# Mutating a nanobody against a Halomonas RNA phosphodiesterase

A glutamate juts from a helix of RNA 2',3'-cyclic phosphodiesterase from Halomonas, and a nanobody surrounds it with aromatic, aliphatic and positively charged side chains. All structures and binding effects here are computed, not measured.

The target sequence: MRLFFALWPDPALRERLETLAIQAQHRCGGKRTATDKLHLTLAFLGEVPPHQVTPLVETTHQLTGPAGTWTLDRLGHFPRGGVVWAGSATAPESLAAFQKRLWSALAPLGFTPPRHAFRPHVTLVRKASRPVQADADDALPLVWPLGSASLVHSAVDGPGRRYVTLARTAPRGG

The starting nanobody, numbered sequentially along its chain: QVQLVESGGGLVQAEGSLRLSCLVSGDIKRVDSEGWYRQAPGKQREFVARIRRSGSTLYADSVRGRFTISKDNSKKTLYLQMGSLQPEDTAVYYCRLLGGKLYWGQGTQVTVSS

In silico complex, binder last:
């Protein structure tokens, strides 16, 4: 199964990210991320053998999600793939600390973190045909209240993929 | 020039209903999303509901099940049907249109008395 860990926006935050994605598509072209697929990826696990799925679900239930807030203060791009994203230059300490705890919890199951630094971002558009023009960014900064993280299955669904939540981290204080 | 004009606000008793309207005028090539936002005294403007060109809707958790967004493209009018109103719904309600640029209406006051 193709699995990853993510944070999902609440409806108000999702609307603001959708606004950014629609504006980015108008300015830069490309394919906009569907509103129900807007997310922050915390860890990509790739193809996971079926026997490891239950241990991952149990591990997820024993984790507590990140605390605090993440401020998205900029648009950026990755030239390969024509990706336009919203994010920040660095992760806030609480999000970075959670990501370290996540990888530490996954290590006994044989998962290792990537070599590159964590660069938190939300993909808005792929295959953009024009560069990012960020001078009229009326929807930023955007504050993301951090909380529950999800273990997600990226399932094949016809020509595309459907995201199915398999587990969530334990709630803080209730 | 694109202009959004809200109407239908006013004073209503708790558990009452109101229907807000937003008339869209001017030359717009394409409308991607239309929505309602509100701002209560001393608070930041917050999302209420939006409807996309496809008809897909999204609601804030605080209004889901009580409010219904809809549009009539022939009349160029966006609606918000508000039911089971509570004092916490008291705010200035703003119409918003996204079509490459953001357009805002002037707002209409909704006051819910207990």

That glutamate, target E15, meets binder Y37, F47, L58 and R96. Its helix continues through E18, T19, I22, Q23 and H26. Each mutant is made from, and compared with, the best design so far, called the parent sequence.

Mutant 1. R96Q with L102Y, both in CDR3, is computed to be strongly unfavorable. In the parent sequence, R96 forms a salt bridge with target E15 and a hydrogen bond to T19, while L102 grazes target Q23. The mutant cannot be placed reliably. Losing the charge is a plausible cause, though the tyrosine may contribute.

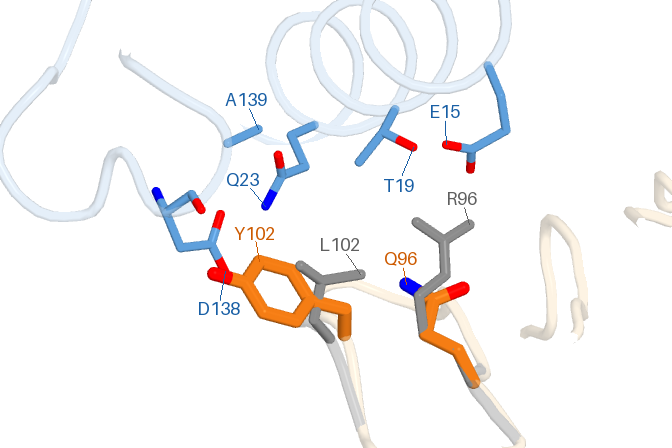
R96Q and L102Y overlaid on the parent pose near target E15, T19 and Q23, with old side chains gray, new ones orange and target residues blue. Dashes in these pictures mark polar contacts in a single prediction; the text follows the consensus of the predictions, so the two can differ.

Mutant 2. L58I in CDR2 and L98V in CDR3 are computed to be very unfavorable together. L58 normally rests against target P11 and E15, and L98 against target T19, I22 and Q23. Both replacements branch closer to the backbone, which may spoil the fit, but no dependable pose shows which matters.

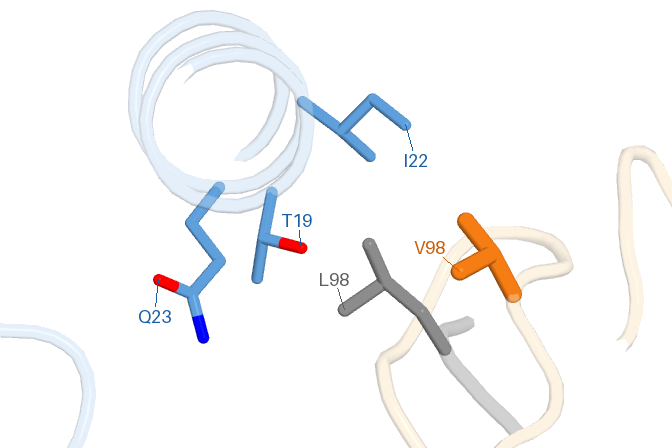
L98V beside target T19, I22 and Q23.

Mutant 3. Combining L98G with L102Y is computed to be highly unfavorable. Glycine removes the side chain covering target T19, I22 and Q23, and the binding mode becomes uncertain. Lost hydrophobic contact could explain this, although L102Y is again a suspect.

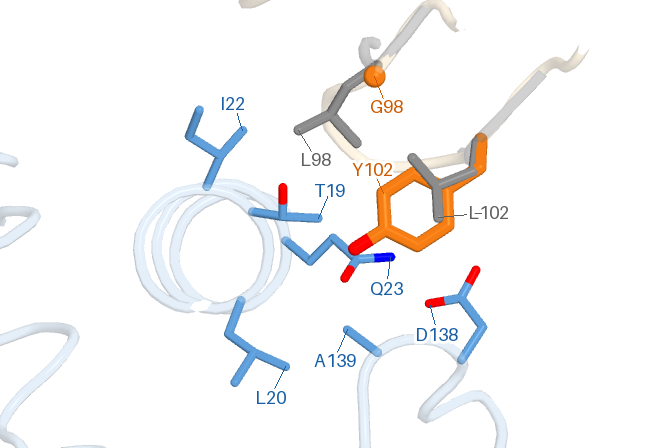
L98G and L102Y overlaid on the parent pose near target T19, I22 and Q23.

Mutant 4. For R52Q with L98S, the effect is computed to be strongly unfavorable. Glutamine gives up a CDR2 salt bridge to target E18, and serine offers a small polar group where leucine met target I22. No clear pose emerges, and either mutation could be responsible.

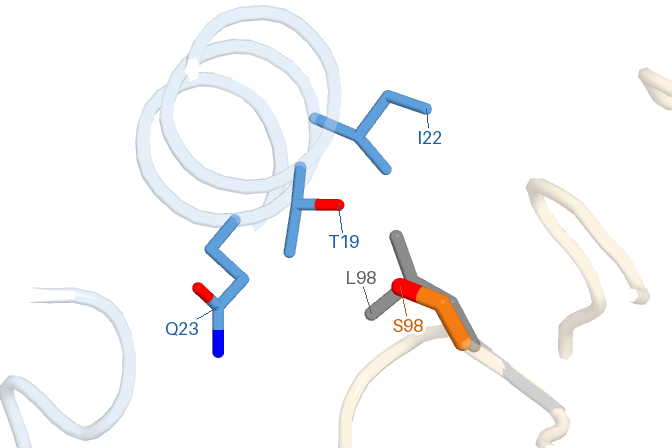
L98S overlaid on the parent pose near target T19, I22 and Q23.

Mutant 5. L98K plus L102F is computed to be very unfavorable. Lysine would bring a charge against hydrophobic target I22, and phenylalanine adds bulk near target Q23. Either might explain why the nanobody finds no settled position.

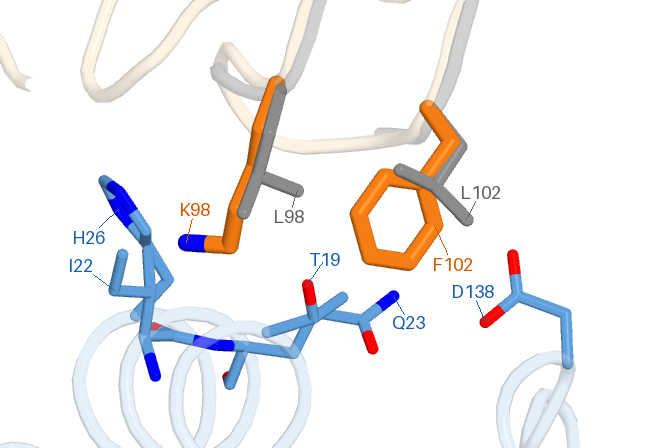
L98K and L102F overlaid on the parent pose near target T19, I22 and Q23.

Mutant 6. Together, R50Y in CDR2 and G99R in CDR3 are computed to be sharply unfavorable. Tyrosine cannot reproduce the salt bridge from R50 to target E18, and arginine replaces a flexible glycine that skims target H26. The complex is too uncertain to separate these effects.

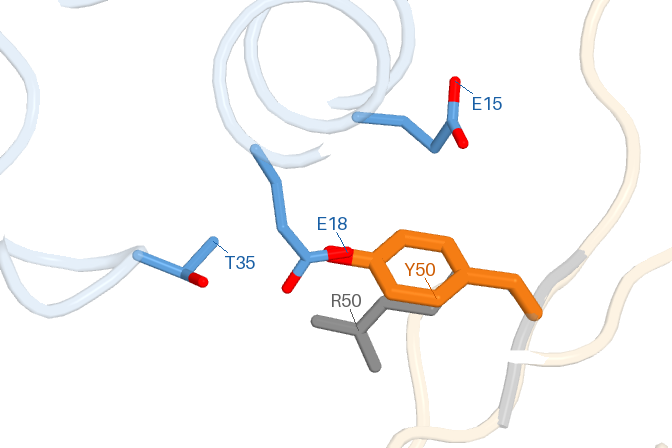
R50Y overlaid on the parent pose near target E15, E18 and T35.

Mutant 7. L58W alone is computed to be strongly unfavorable. Leucine fits against target P11 and E15, whereas the tryptophan mutant has no trustworthy placement. The large ring probably needs more room than this spot offers.

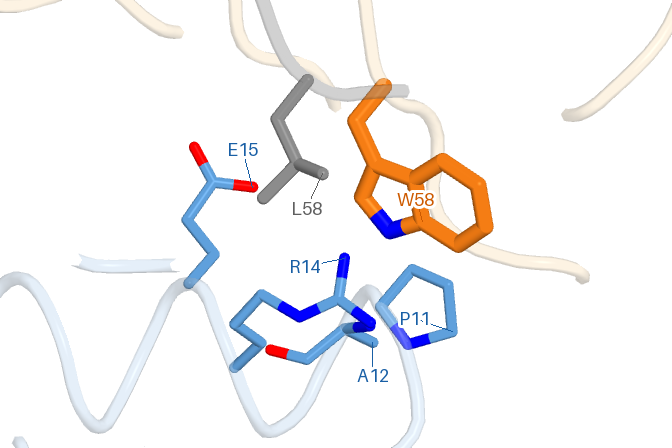
L58W beside target P11, A12, R14 and E15.

Mutant 8. The single mutation R96H is computed to be highly unfavorable. Histidine is shorter than arginine and mostly neutral, so it likely cannot maintain the links to target E15 and T19. The predicted pose becomes unreliable.

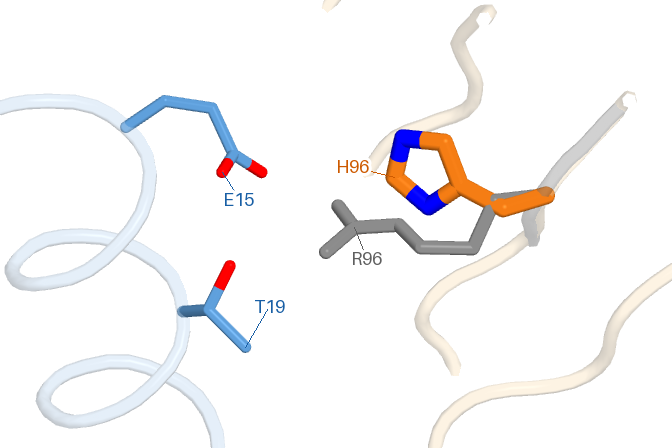
R96H overlaid on the parent pose near target E15 and T19.

Mutant 9. R30D in CDR1 with L102V is computed to be strongly favorable, and this becomes the parent sequence. R30 has no lasting target contact, while D30 brushes target H26. V102, like the leucine before it, only grazes target Q23. Such light contacts do not explain so large a gain.

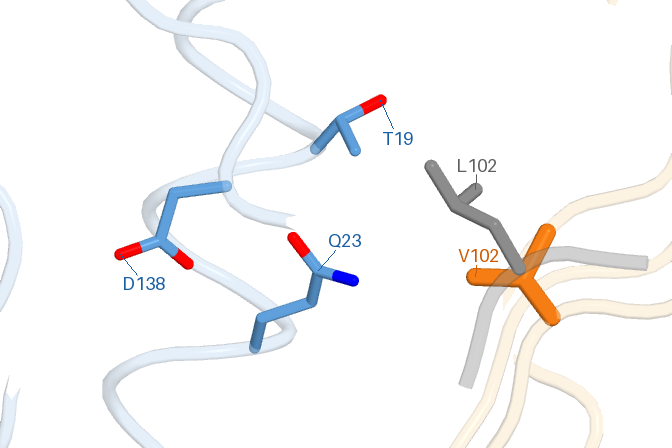
L102V beside target T19, Q23 and D138.

Mutant 10. R50I is computed to be very unfavorable. Isoleucine has no charge to continue the salt bridge with target E18, and the nanobody loses its well-defined placement. As the only mutation, it suggests that this charge pair matters.

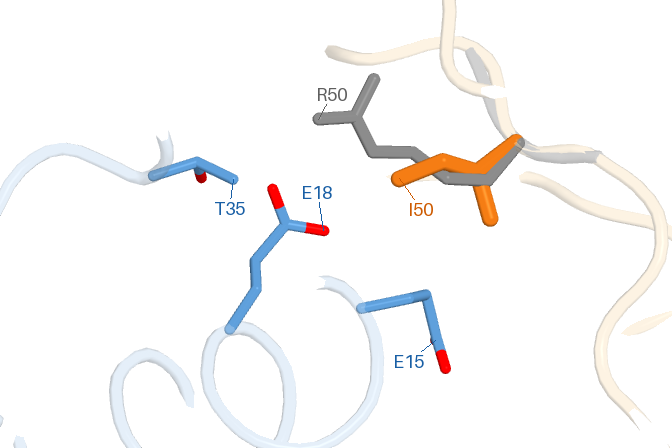
R50I overlaid on the parent pose near target E15, E18 and T35.

Mutant 11. A pair of tyrosines, D32Y in CDR1 and L98Y, is computed to be strongly unfavorable. Binder D32 hydrogen-bonds to target H26 and, like binder L98, lies against target I22. Two rings may crowd this stretch of helix, though no reliable pose confirms it.

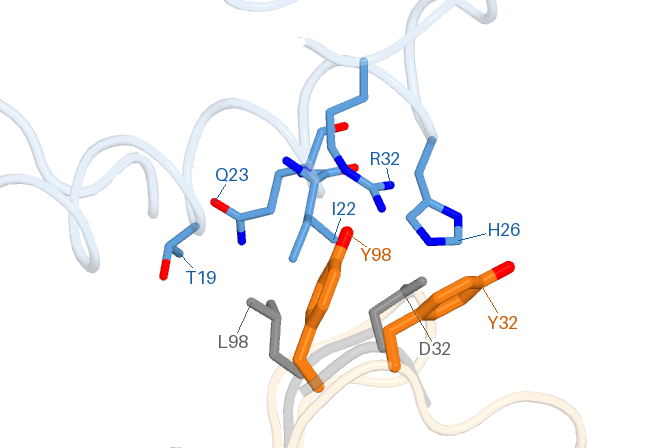
D32Y and L98Y overlaid on the parent pose near target T19, I22, Q23 and H26.

Mutant 12. G100K in CDR3 is computed to be favorable and joins the parent sequence. Glycine makes a backbone hydrogen bond to target H26, whereas lysine lies against that residue. Its long side chain plausibly supplies contact surface that glycine lacks.

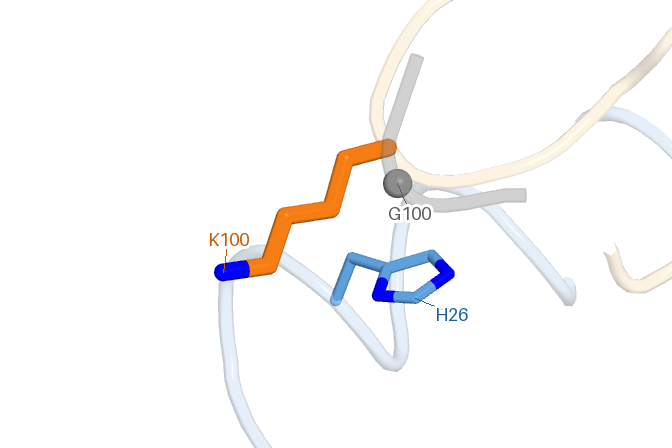
G100K beside target H26.

Mutant 13. S33H in CDR1 with K100R is computed to be highly unfavorable. Where serine only skims target E18 and I22, histidine presses on both and hydrogen-bonds to E18. R100 trades packing for a hydrogen bond to the backbone of target H26. Meanwhile binder R52 loses its packing against target E18, leaves the vicinity of target R32 and hydrogen-bonds to target T35. The new bonds may not repay the disturbed packing.

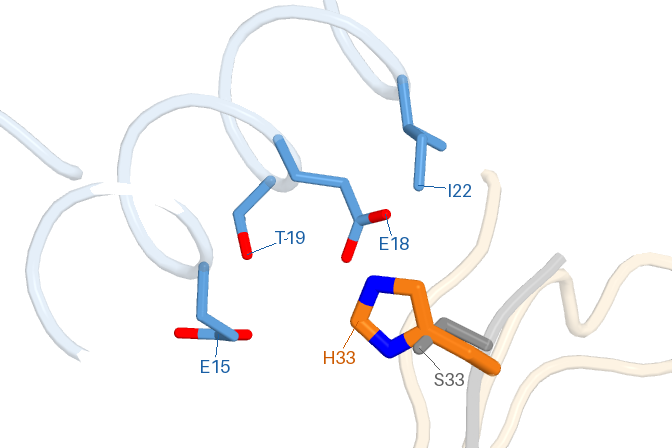
S33H beside target E15, E18, T19 and I22.

Mutant 14. On its own, L98M is computed to be strongly unfavorable. Methionine is hydrophobic too, yet no convincing pose remains. The patch formed by target T19, I22 and Q23 may prefer a compact, branched side chain to a long, flexible one.

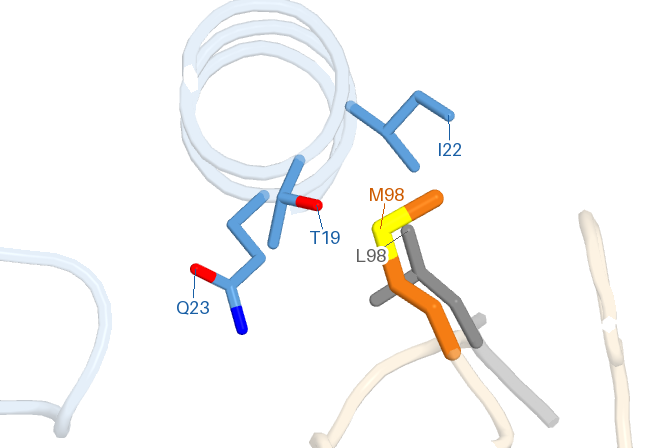
L98M beside target T19, I22 and Q23.

Mutant 15. The reversion D30R is computed to be about neutral, so the parent sequence keeps D30. Either residue makes only glancing contact with target H26. This suggests that L102V supplies much of the gain in mutant 9, although the background now includes K100.

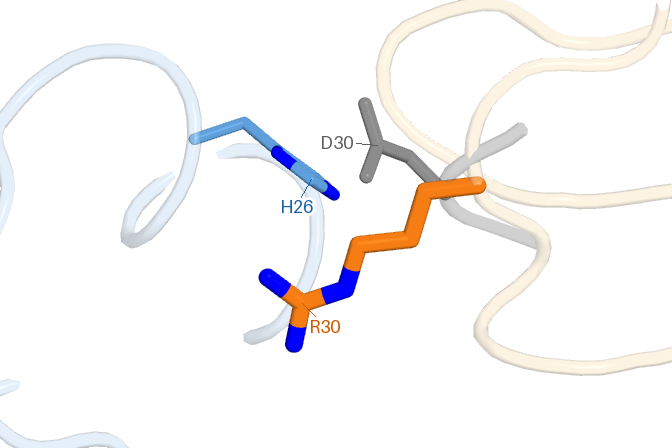
D30R beside target H26.

Mutant 16. R50P is computed to be sharply unfavorable. The salt bridge and packing with target E18 disappear, and proline merely brushes target E15. Binder D61 also leaves target P11, while binder Q44 gains a hydrogen bond to target R16. As with isoleucine and tyrosine here, the missing positive charge is a likely cost.

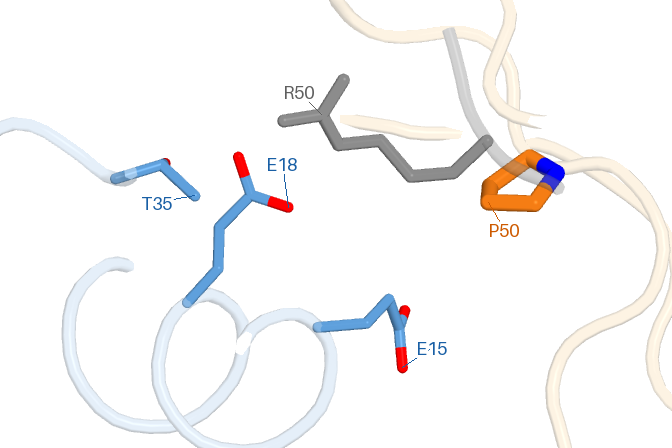
R50P beside target E15, E18 and T35.

Mutant 17. Pairing S33R with R96K is computed to be very unfavorable. Lysine keeps the charge but may not reach both target E15 and T19, and arginine at binder position 33 may crowd target E18 and I22. With the pose unresolved, neither can be singled out.

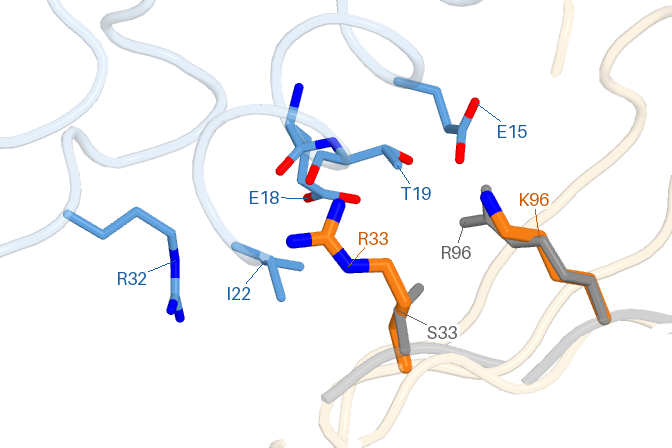
S33R and R96K overlaid on the parent pose near target E15, E18, T19 and I22.

Mutant 18. R52G with L98V is computed to be favorable, and both are carried forward. Glycine gives up the packing and salt bridge with target E18 but removes a positive charge near target R32. V98 still covers target T19 and I22, though no longer Q23, and binder L58 gains contact with target R14. Relieved repulsion or a better seating may explain the gain, but neither mutation is isolated. Since L98V also appears in mutant 2, that loss may reflect L58I or the different background.

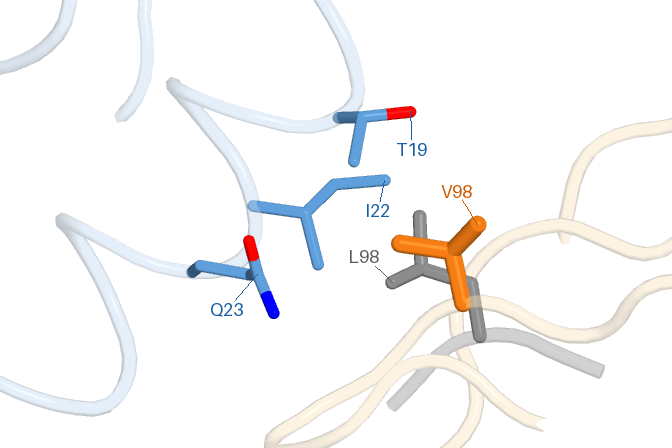
L98V beside target T19, I22 and Q23.

The best design is mutant 18, carrying R30D, R52G, L98V, G100K and L102V. Relative to the start, this set is computed to be strongly favorable, and its interface is predicted with confidence.

The final sequence: QVQLVESGGGLVQAEGSLRLSCLVSGDIKDVDSEGWYRQAPGKQREFVARIGRSGSTLYADSVRGRFTISKDNSKKTLYLQMGSLQPEDTAVYYCRLVGKKVYWGQGTQVTVSS

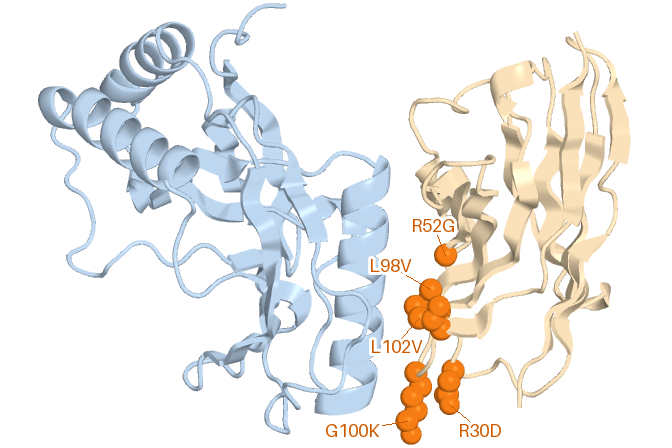
The final complex, with the target pale blue, the binder pale orange and side chains that differ from the start as orange spheres.

For this target, the predictions favor arginines facing the helix's glutamates: binder R96 for target E15 and T19, and binder R50 for target E18. Around target P11 and E15, they favor leucine at binder position 58, alongside framework residues Y37, F47 and D61, whose contacts are present but untested by mutation.

Farther along, target T19 and I22 suit a compact, branched hydrophobic residue at binder position 98: leucine, or valine in the company of G52. Target H26 takes a hydrogen bond from binder D32 and packing from K100 and D30, although position 30 accepts either charge. Valine appears to suit binder position 102.

The predictions argue against removing the charge at binder positions 50 or 96, and against tryptophan at 58 or methionine at 98. Large residues at 32 or 33, aromatic ones at 102, and glycine or polar ones at 98 also look risky, though that evidence comes only from paired mutations.